# Edits to a minibinder against precorrin-2 C20-methyltransferase

The target is precorrin-2 C20-methyltransferase/cobalt-factor II C20-methyltransferase from Hyphomicrobiales.

Target sequence: MSDQKAKLVGVGIGPGDPELITVKGVKAIQSADVIVYHETDSHNSNALKIASRWISPSAILQPLTYPVTIQSDSNSDDYKEKLNDFYKKSEQLIETFLKNGKIVVVLAEGDPLFYSSFMYIYDRLGKSYKTEIIAGISSVFGAASVLQVPLCYRNQSFTVLSGVLEKQQLIERLKNGDAFAILKVGRNVEKIRQALAETGLIERALYIERATMENQKIIPLKEVDSEQAPYFSLILIPGQSHQKKG

Starting binder sequence: MLREKIRRFYEILKKISSEVSKSEVEDAEYVAEKLNDNPDSLDDLAFLHFILRQFIQRYKEKLTDEEREFLEEFKEYLKELILELRRKERR

Modelled complex:
């Protein structure tokens, strides 16, 4: 009769290093009836590698498997429809557990509210069910820590940009800020290099792949091969101290 | 014990390798190697347990009754081992 026990919990698991998960996140994972996680169509999930130590052997494991991506038509209505169907089915699976009174933890790489699929689950279910959201360290902060660079000083702005923006849009945004993170670099790296050169930022730019993970790679941005750059690569343009002795 | 069970799991996985993804094979090989080095690694035991649970769920119709019985027993063995190791950590 009662679903008062039911709870939806978005848990940020951090940028890759298992030791960067929060204590609160660990406790939530250990208390879960159901662990929900996203995986590729080849059943690859970084989220599980990060969190697996804390998952109860008795917890239900519920994968959400992304559809096969049709690489030749990034603007395809067919692709958008498949992705929309995936989110709808994912919501329905989670809601079934919630209606049965379960505590459902959804693992989110990085943070659950920062470019995370959890946001779509929350948009549909968060007002219908008791919900808790546990913050995690985003890849931006993980990268800054590994590169040992401050992001912003004093009143400097920090802007997060998608690498998929058109070059002119990137240039406009890069001219109107102090410090930046550029996500979704991958095959966009040549366009991004051009935008950074035209705005005078290319010598400040730092490139990193898979920050905080075992296979992390730091190389000069000028040496990045667009055919080799992984989708989860990141460019930071850190803020600058205005010290005269600097 | 653990190595023998992992070896038999890997042989079952190879038997149906046309059905199993490359990523699943690589994960099984990775965790087997890690547990050969440190059989008490809680992280790697937990990951193996996850791999095994998903393998049973995804492929049980491709397995013989004997294979399913072994994998279910191996799953329970791992669960008990993980719970015992977690108890020791909380002492």
């Amino acid at each position: 009769m009662s679903d008062q026990k039911a709870k939806l919990v978005g848990v940020g698991i951090g940028p890759g290093d298992p030791e960067l998960i929060t204590v609160k996140g660990v406790k939530a994972i250990q208390s879960a009836d159901v662990i929900v996680y996203h995986e590729t169509d080849s059943h690859n999930s970084n989220a599980l590698k990060i969190a697996s130590r804390w998952i109860s052997p008795s917890a239900i494991l519920q994968p959400l498997t992304y559809p096969v991506t049709i690489q030749s038509d990034s603007n395809s209505d067919d692709y958008k429809e498949k992705l929309n169907d995936f989110y709808k089915k994912s919501e329905q699976l989670i809601e079934t557990f919630l209606k049965n009174g379960k505590i459902v933890v959804v693992l989110a790489e990085g943070d659950p509210l920062f470019y995370s699929s959890f946001m779509y689950i929350y948009d549909r279910l968060g007002k219908s069910y008791k919900t808790e959201i546990i913050a995690g360290i985003s890849s931006v902060f993980g990268a800054a820590s590994v590169l040992q660079v401050p992001l912003c000083y004093r009143n400097q702005s920090f802007t997060v940009l998608s690498g998929v923006l058109e070059k002119q849009q990137l240039i406009e945004r890069l001219k109107n800020g102090d410090a930046f993170a550029i996500l979704k670099v991958g095959r966009n790296v040549e366009k991004i290099r051009q935008a950074l050169a035209e705005t005078g930022l290319i010598e400040r730019a730092l490139y990193i792949e898979r920050a905080t993970m075992e296979n992390q790679k730091i190389i000069p941005l000028k040496e990045v091969d667009s055919e080799q750059a992984p989708y989860f690569s990141l460019i930071l343009i850190p803020g600058q101290s205005h010290q005269k002795k600097g | 014990m653990l190595r023998e069970k992992i070896r038999r799991f890997y042989e079952i996985l190879k038997k149906i390798s046309s059905e199993v993804s490359k990523s699943e094979v690589e994960d099984a090989e990775y965790v087997a190697e890690k547990l050969n080095d440190n059989p008490d690694s809680l992280d790697d035991l937990a990951f193996l347990h996850f791999i095994l649970r998903q393998f049973i769920q995804r492929y049980k119709e491709k397995l013989t009754d004997e294979e399913r019985e072994f994998l279910e027993e191996f799953k329970e063995y791992l669960k008990e081992l993980i719970l015992e190791l977690r108890r020791k950590e909380r002492r």

All structures and changes in binding described here are computed predictions, not laboratory measurements.

Round 1. The edits are S21A, R58Y and R86Q. Binder S21, in a loop, hydrogen-bonds to the backbone of target S42. Binder R58, on helix 3, forms a salt bridge with target E39 and a hydrogen bond with H43, while binder R86, on helix 4, bonds to the backbone of target R53 and I55. Predicted binding strength seems lower than for the starting design, which is retained. The variant cannot be placed reliably on the target, perhaps because three polar anchors change at once.

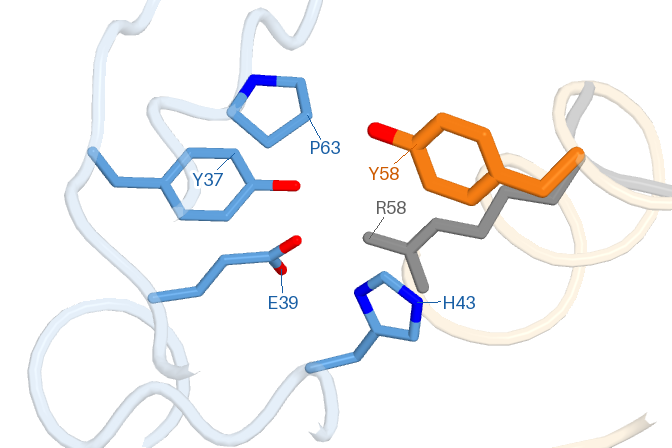
R58Y near target Y37, E39, H43 and P63, overlaid on the earlier design's pose, with the old side chain gray, the new one orange and target residues blue. Throughout, dashed lines are the polar contacts of just the one model drawn; the description keeps to bonds found in a majority of the models.

Round 2. The edit H49Y changes a helix 3 residue that rests against target P57. With it, the starting design is predicted to be far outperformed as a binder, and the variant becomes the running best. Y49 keeps the proline contact and adds a hydrogen bond to its backbone. Elsewhere, binder S23 gains a bond to target S42 and binder Q54 loses one to target Y37. The likely benefit is the broader aromatic ring, a good partner for an exposed proline.

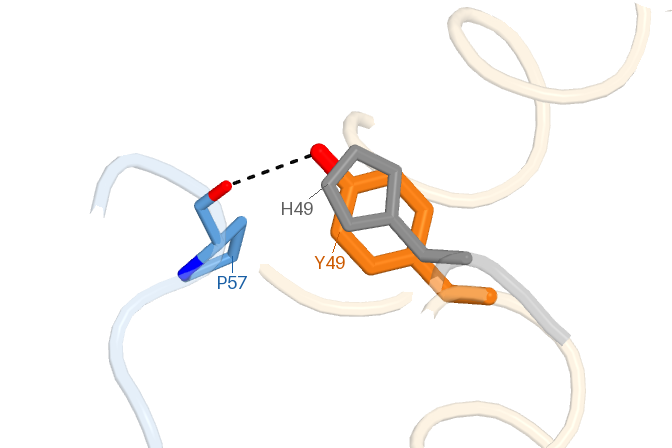
H49Y beside target P57.

Round 3. The edits are S23D, L42K and F47L. Binder S23, on helix 2, bonds to target S42 and also touches N44. On helix 3, L42 lies against target R53, and F47 against target L48 and K49. Predicted engagement with the target likely intensifies, and all three edits are carried forward. D23 keeps the serine's contacts, L47 touches only target K49, and K42 has no stable partner. Binder D27 gains a salt bridge to target K49, and the bond from binder Q54 to target Y37 returns. This round cannot apportion the credit among the edits.

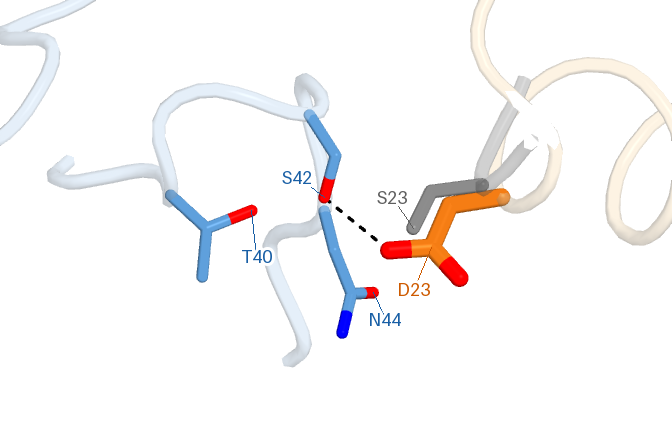
S23D with target T40, S42 and N44.

Round 4. The edit R86Q is made alone. In the running best, binder R86 hydrogen-bonds to the backbone of target S52, R53 and I55, where a helix gives way to a loop. The predicted effect on binding is a reduction, and R86 stays. Q86 makes no lasting contact. Arginine's long reach and multiple donors probably suit the carbonyls exposed at a helix end better than a shorter, neutral amide does.

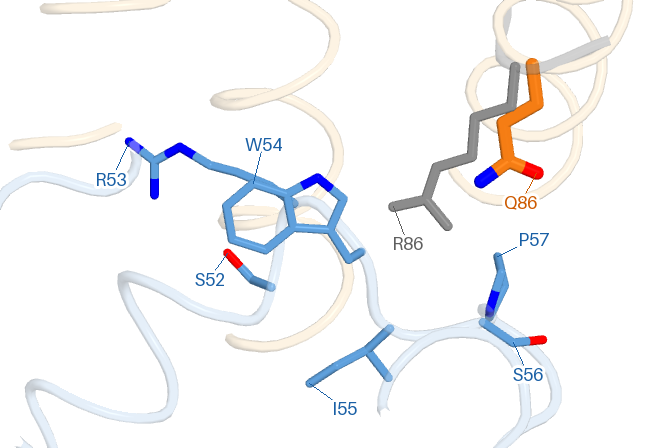
R86Q beside the target stretch from S52 to P57.

Round 5. The edits are D27N, K42L and R86Q. Binder D27, on helix 2, pairs with target K49, K42 has no regular partner, and R86 holds the target's helix end. Against the running best, predicted binding is much weaker, and the edits are dropped. N27 hydrogen-bonds to target N44 and K49, L42 touches target R53, and Q86 only grazes that residue. Binder R58 also loses its salt bridge to target E39. The loss of charge pairing may add to the cost already seen for R86Q.

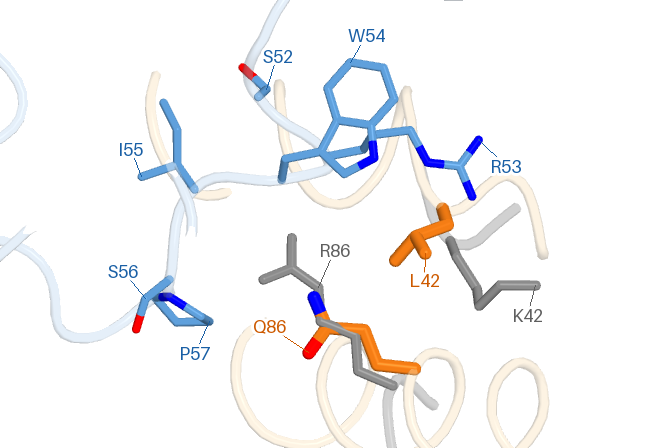
R86Q and K42L with target residues S52 to P57.

Round 6. The edits are S21N, E24A and L47A. Binder S21 bonds to the backbone of target S42, E24 on helix 2 leans on target H43, and L47 meets target K49. Binding strength is predicted to be far lower than for the running best, which stands. No dependable pose emerges. The two alanines plausibly remove packing surface, while asparagine may fit the serine's site poorly.

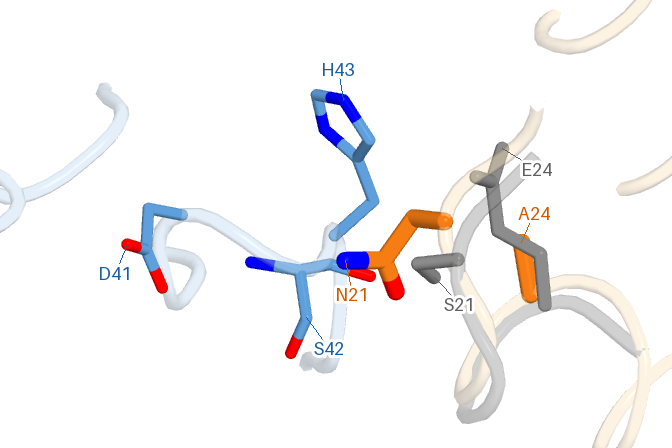
S21N and E24A near target D41, S42 and H43, superimposed on the earlier design's pose.

Round 7. The edits are E24D, D43S and L47F. Binder E24 touches target H43, D43 on helix 3 forms a salt bridge with target R53, and L47 touches target K49. If these go ahead, the running best is expected to be much the better binder, so it is kept. D24 loses its contact, S43 touches target R53 without pairing charges, and F47 spreads across target K49 and R53. The pose shifts, and binder S21 and D23 lose their bonds to target S42. The added packing apparently cannot offset a loosened hold on that loop.

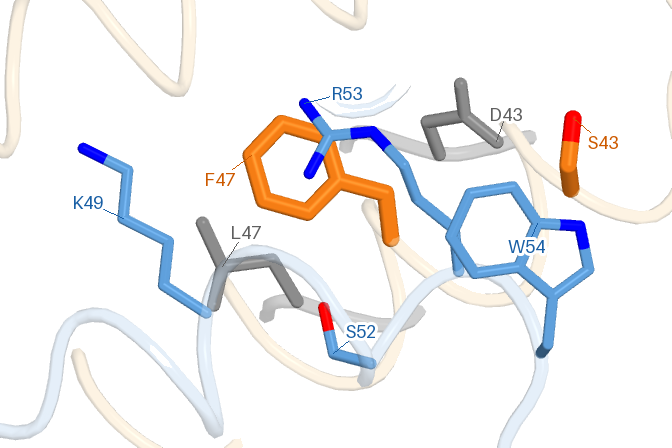
L47F and D43S with target K49, S52, R53 and W54.

Round 8. The edit D43S is made alone, replacing the aspartate that contacts and pairs with target R53. Modelled engagement with the target likely fades, and D43 stays. S43 still touches the arginine, but the salt bridge is gone, which suggests that the negative charge matters here. The drop is smaller than in round 7, so the other edits probably contributed there.

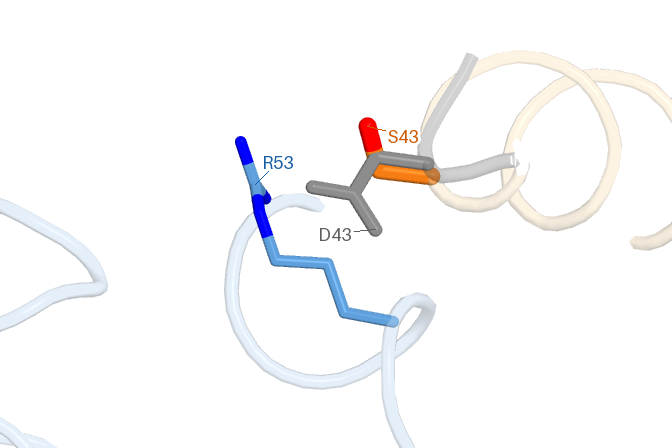
D43S beside target R53.

Round 9. The edit K42L restores the starting leucine at a helix 3 position where lysine makes no consistent target contact. The predicted effect on binding, judged against the running best, is a large reduction, and K42 stays. L42 has no stable contact either, yet three hydrogen bonds disappear: binder Q54 to target Y37, binder R58 to target H43, and binder R86 to target S52. Direct contacts at position 42 do not explain this result, so lysine may act indirectly on how the binder sits.

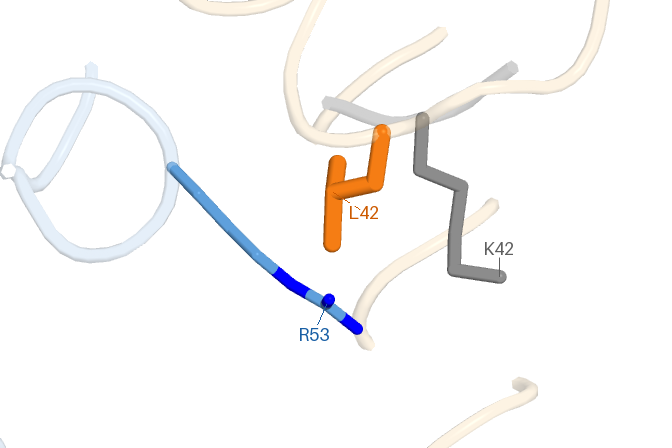
K42L near target R53.

Round 10. The edit Y49F removes the hydroxyl from the binder tyrosine that covers target P57 and bonds to its backbone. Variant and running best are predicted to be roughly equivalent, and Y49 is retained. F49 still lies against the proline without the hydrogen bond, and a salt bridge from binder K34 to target E214 also lapses. The gain in round 2 therefore probably owes more to the ring than to the hydroxyl.

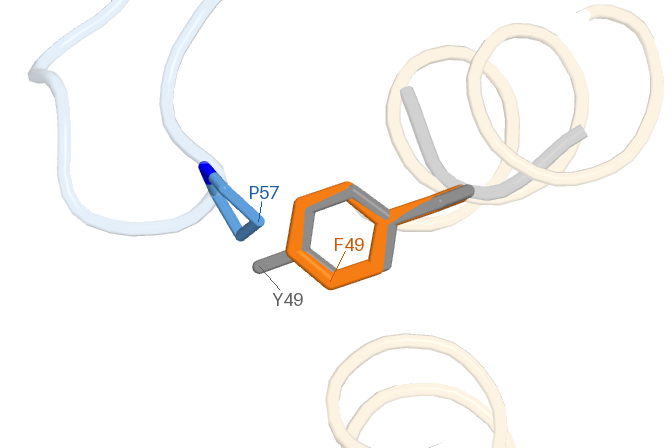
Y49F beside target P57.

Round 11. The edits are D23G, R58Y and R90A. Binder D23 contacts target S42 and N44, R58 holds target E39 and H43, and R90 on helix 4 has no persistent partner. Predicted binding strength seems lower than for the running best, and none is adopted. The G23 backbone and binder D27 now bond to target N44, while A90 stays out of contact. Y58 hydrogen-bonds to target E39 and rests on H43. Trading a salt bridge for a neutral bond may account for part of the decline.

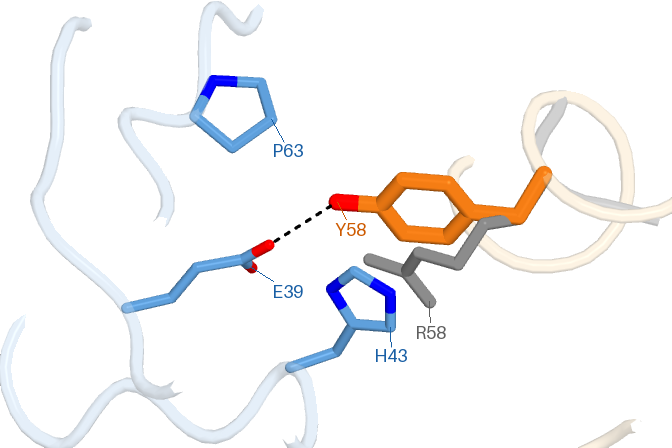
R58Y with target E39, H43 and P63.

Round 12. The edits are S21Q, Y49S and R53Y. Binder S21 bonds to target S42, Y49 covers target P57, and binder R53, on helix 3, bonds to the backbone of target P57 and A59. The running best is predicted to remain by far the better binder, and it is kept. The variant has no reliable placement. Serine offers no ring to the proline and tyrosine lacks arginine's multiple donors, so the grip on this loop may suffer twice, although no edit is isolated.

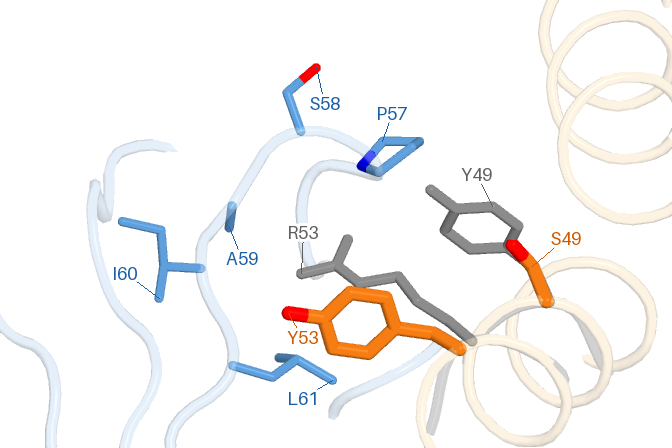
R53Y and Y49S near target P57 to L61, laid over the earlier design's pose.

Round 13. The edits are D23G, R53K and R58Y. Binder D23 contacts target S42 and N44, binder R53 bridges the backbone of target P57 and A59, and R58 engages target E39 and H43. Predicted engagement with the target fades sharply, and the running best is unchanged. G23 and Y58 behave as in round 11, while K53 bonds only to target A59. The steeper fall hints that lysine's single amino group cannot replace arginine's forked tip, though the two variants also differ at position 90.

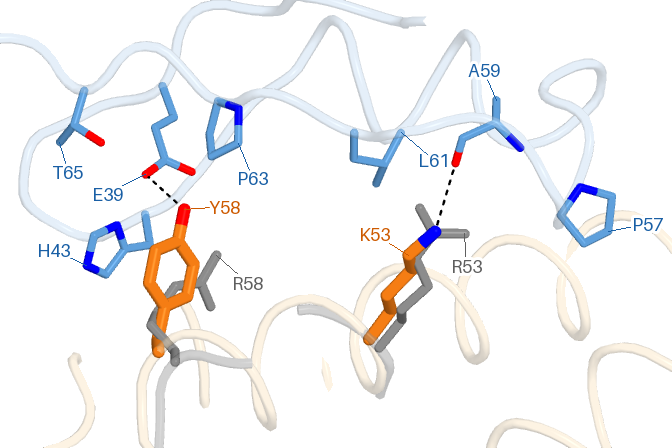
R58Y and R53K with target residues including E39, H43, P57 and A59.

Round 14. The edits are D27Q, Y49L and L83F. Binder D27 pairs with target K49, while Y49 and helix 4 residue L83 both touch target P57. The computed effect on binding is a large reduction, and the edits are discarded. Q27 touches target K49 without a salt bridge, L49 still meets the proline, and F83 has no stable contact. Binder F50 also leaves the proline, and R86 loses two backbone bonds. A disturbed fit around target P57 and the missing charge are both plausible causes.

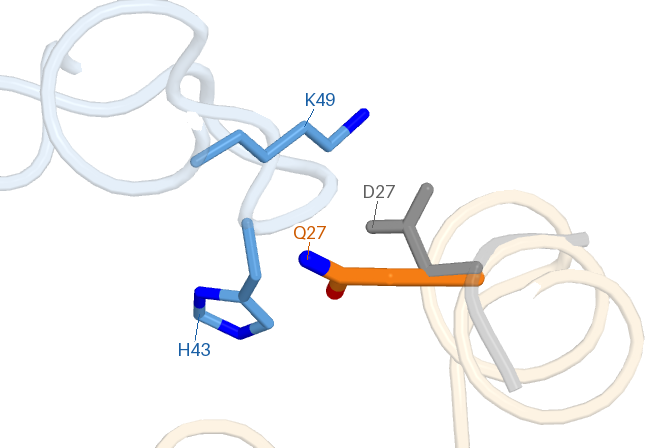
D27Q with target H43 and K49.

Round 15. The edits are S21D, A46H and F50Q. Binder S21 bonds to target S42. On helix 3, A46 just brushes target S52, and F50 nestles among target S52, I55, P57 and L61. Against the running best, modelled binding is much weaker, and nothing is carried forward. D21 touches target S42 without the hydrogen bond, and H46 meets target R53. Q50 bonds to the backbone of target S52 but no longer reaches P57 or L61, and binder L83 also loses the proline. A polar amide probably suits this largely nonpolar patch poorly, although the other edits may share the cost.

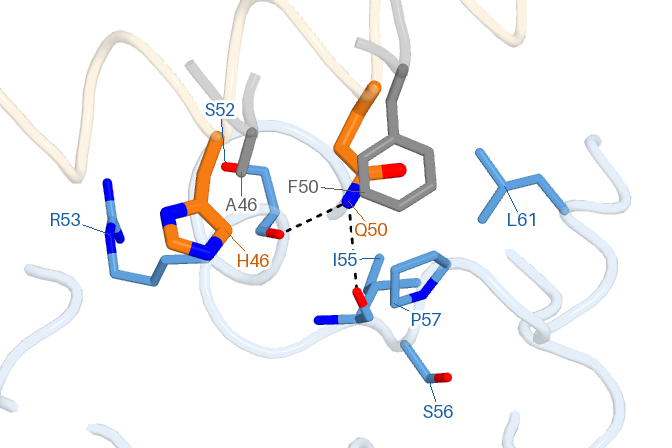
F50Q and A46H with target S52, R53, I55, S56, P57 and L61.

Round 16. The edits are E24D, A46K and R58K. Binder E24 touches target H43, A46 lies at the edge of target S52, and R58 holds target E39 and H43. Predicted binding strength seems far lower than for the running best, which is retained. The pose is too uncertain to assign contacts. Shorter side chains at 24 and 58 may weaken the hold on target H43, and K46 could bring positive charge near target R53.

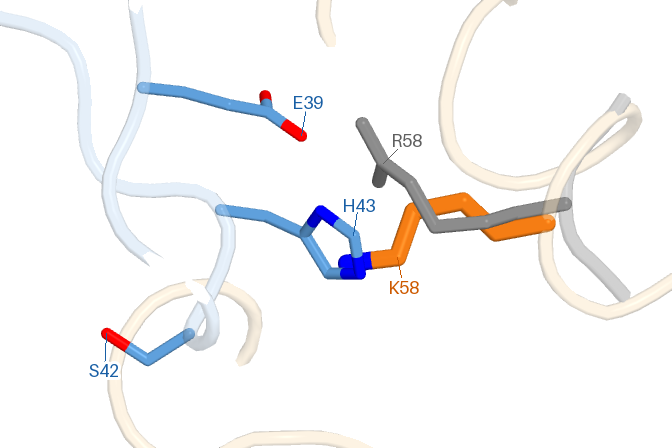
R58K near target E39, S42 and H43, overlaid on the earlier design's pose.

Round 17. The edits are D23G, D43N and R90A. Binder D23 contacts target S42 and N44, D43 pairs with target R53, and R90 has no regular contact. The running best is predicted to be much the better binder, and it stands. The G23 backbone bonds to target S42 and N44, N43 touches target R53 without a salt bridge, and A90 remains free. Binder Q54 and R58 lose their bonds to target Y37 and H43, respectively. As with D43S, the missing charge is a likely contributor, and the new backbone bonds apparently do not compensate.

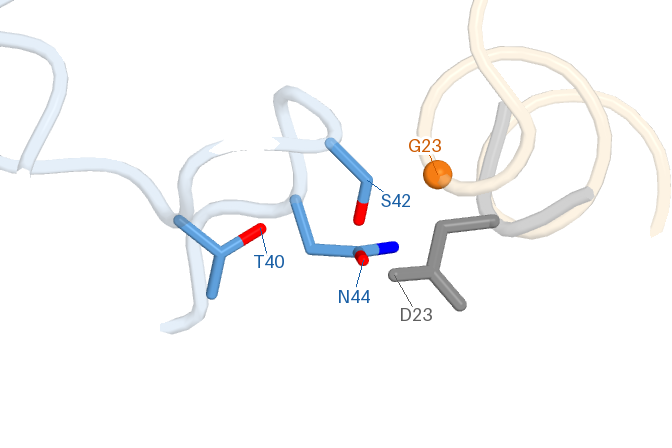
D23G with target T40, S42 and N44.

The overall best design comes from round 3. It carries S23D, L42K, F47L and H49Y, has a confidently modelled interface, and is predicted to bind far better than the starting design.

Final binder sequence: MLREKIRRFYEILKKISSEVSKDEVEDAEYVAEKLNDNPDSKDDLALLYFILRQFIQRYKEKLTDEEREFLEEFKEYLKELILELRRKERR

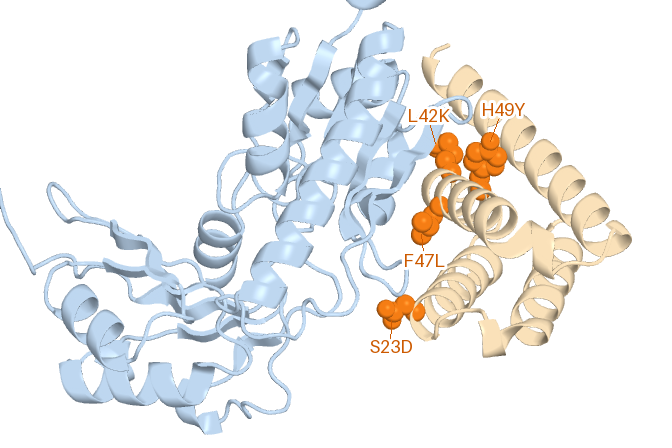
The final complex, with the target pale blue, the binder pale orange and side chains that differ from the start as orange spheres.

The predictions favor a nonpolar cluster around target P57, made of tyrosine or phenylalanine at binder position 49 together with F50, I82 and L83. Around it, they favor arginines at binder positions 53 and 86 for the target's exposed backbone, and complementary charges: binder D43 for target R53, D27 for target K49, and R58 for target E39. Binder S21, D23 and E24 supply polar side chains to the target loop from S42 to N44. Lysine is preferred to leucine at position 42 despite making no stable contact.

Single edits support the choices at binder positions 42, 43, 49 and 86, while the rest depend on modelled contacts and combined edits. The predictions disfavor neutralizing the charges that pair with target R53, K49 and E39, shortening the arginines that hold the target backbone, and replacing the rings beside target P57 with small or polar side chains.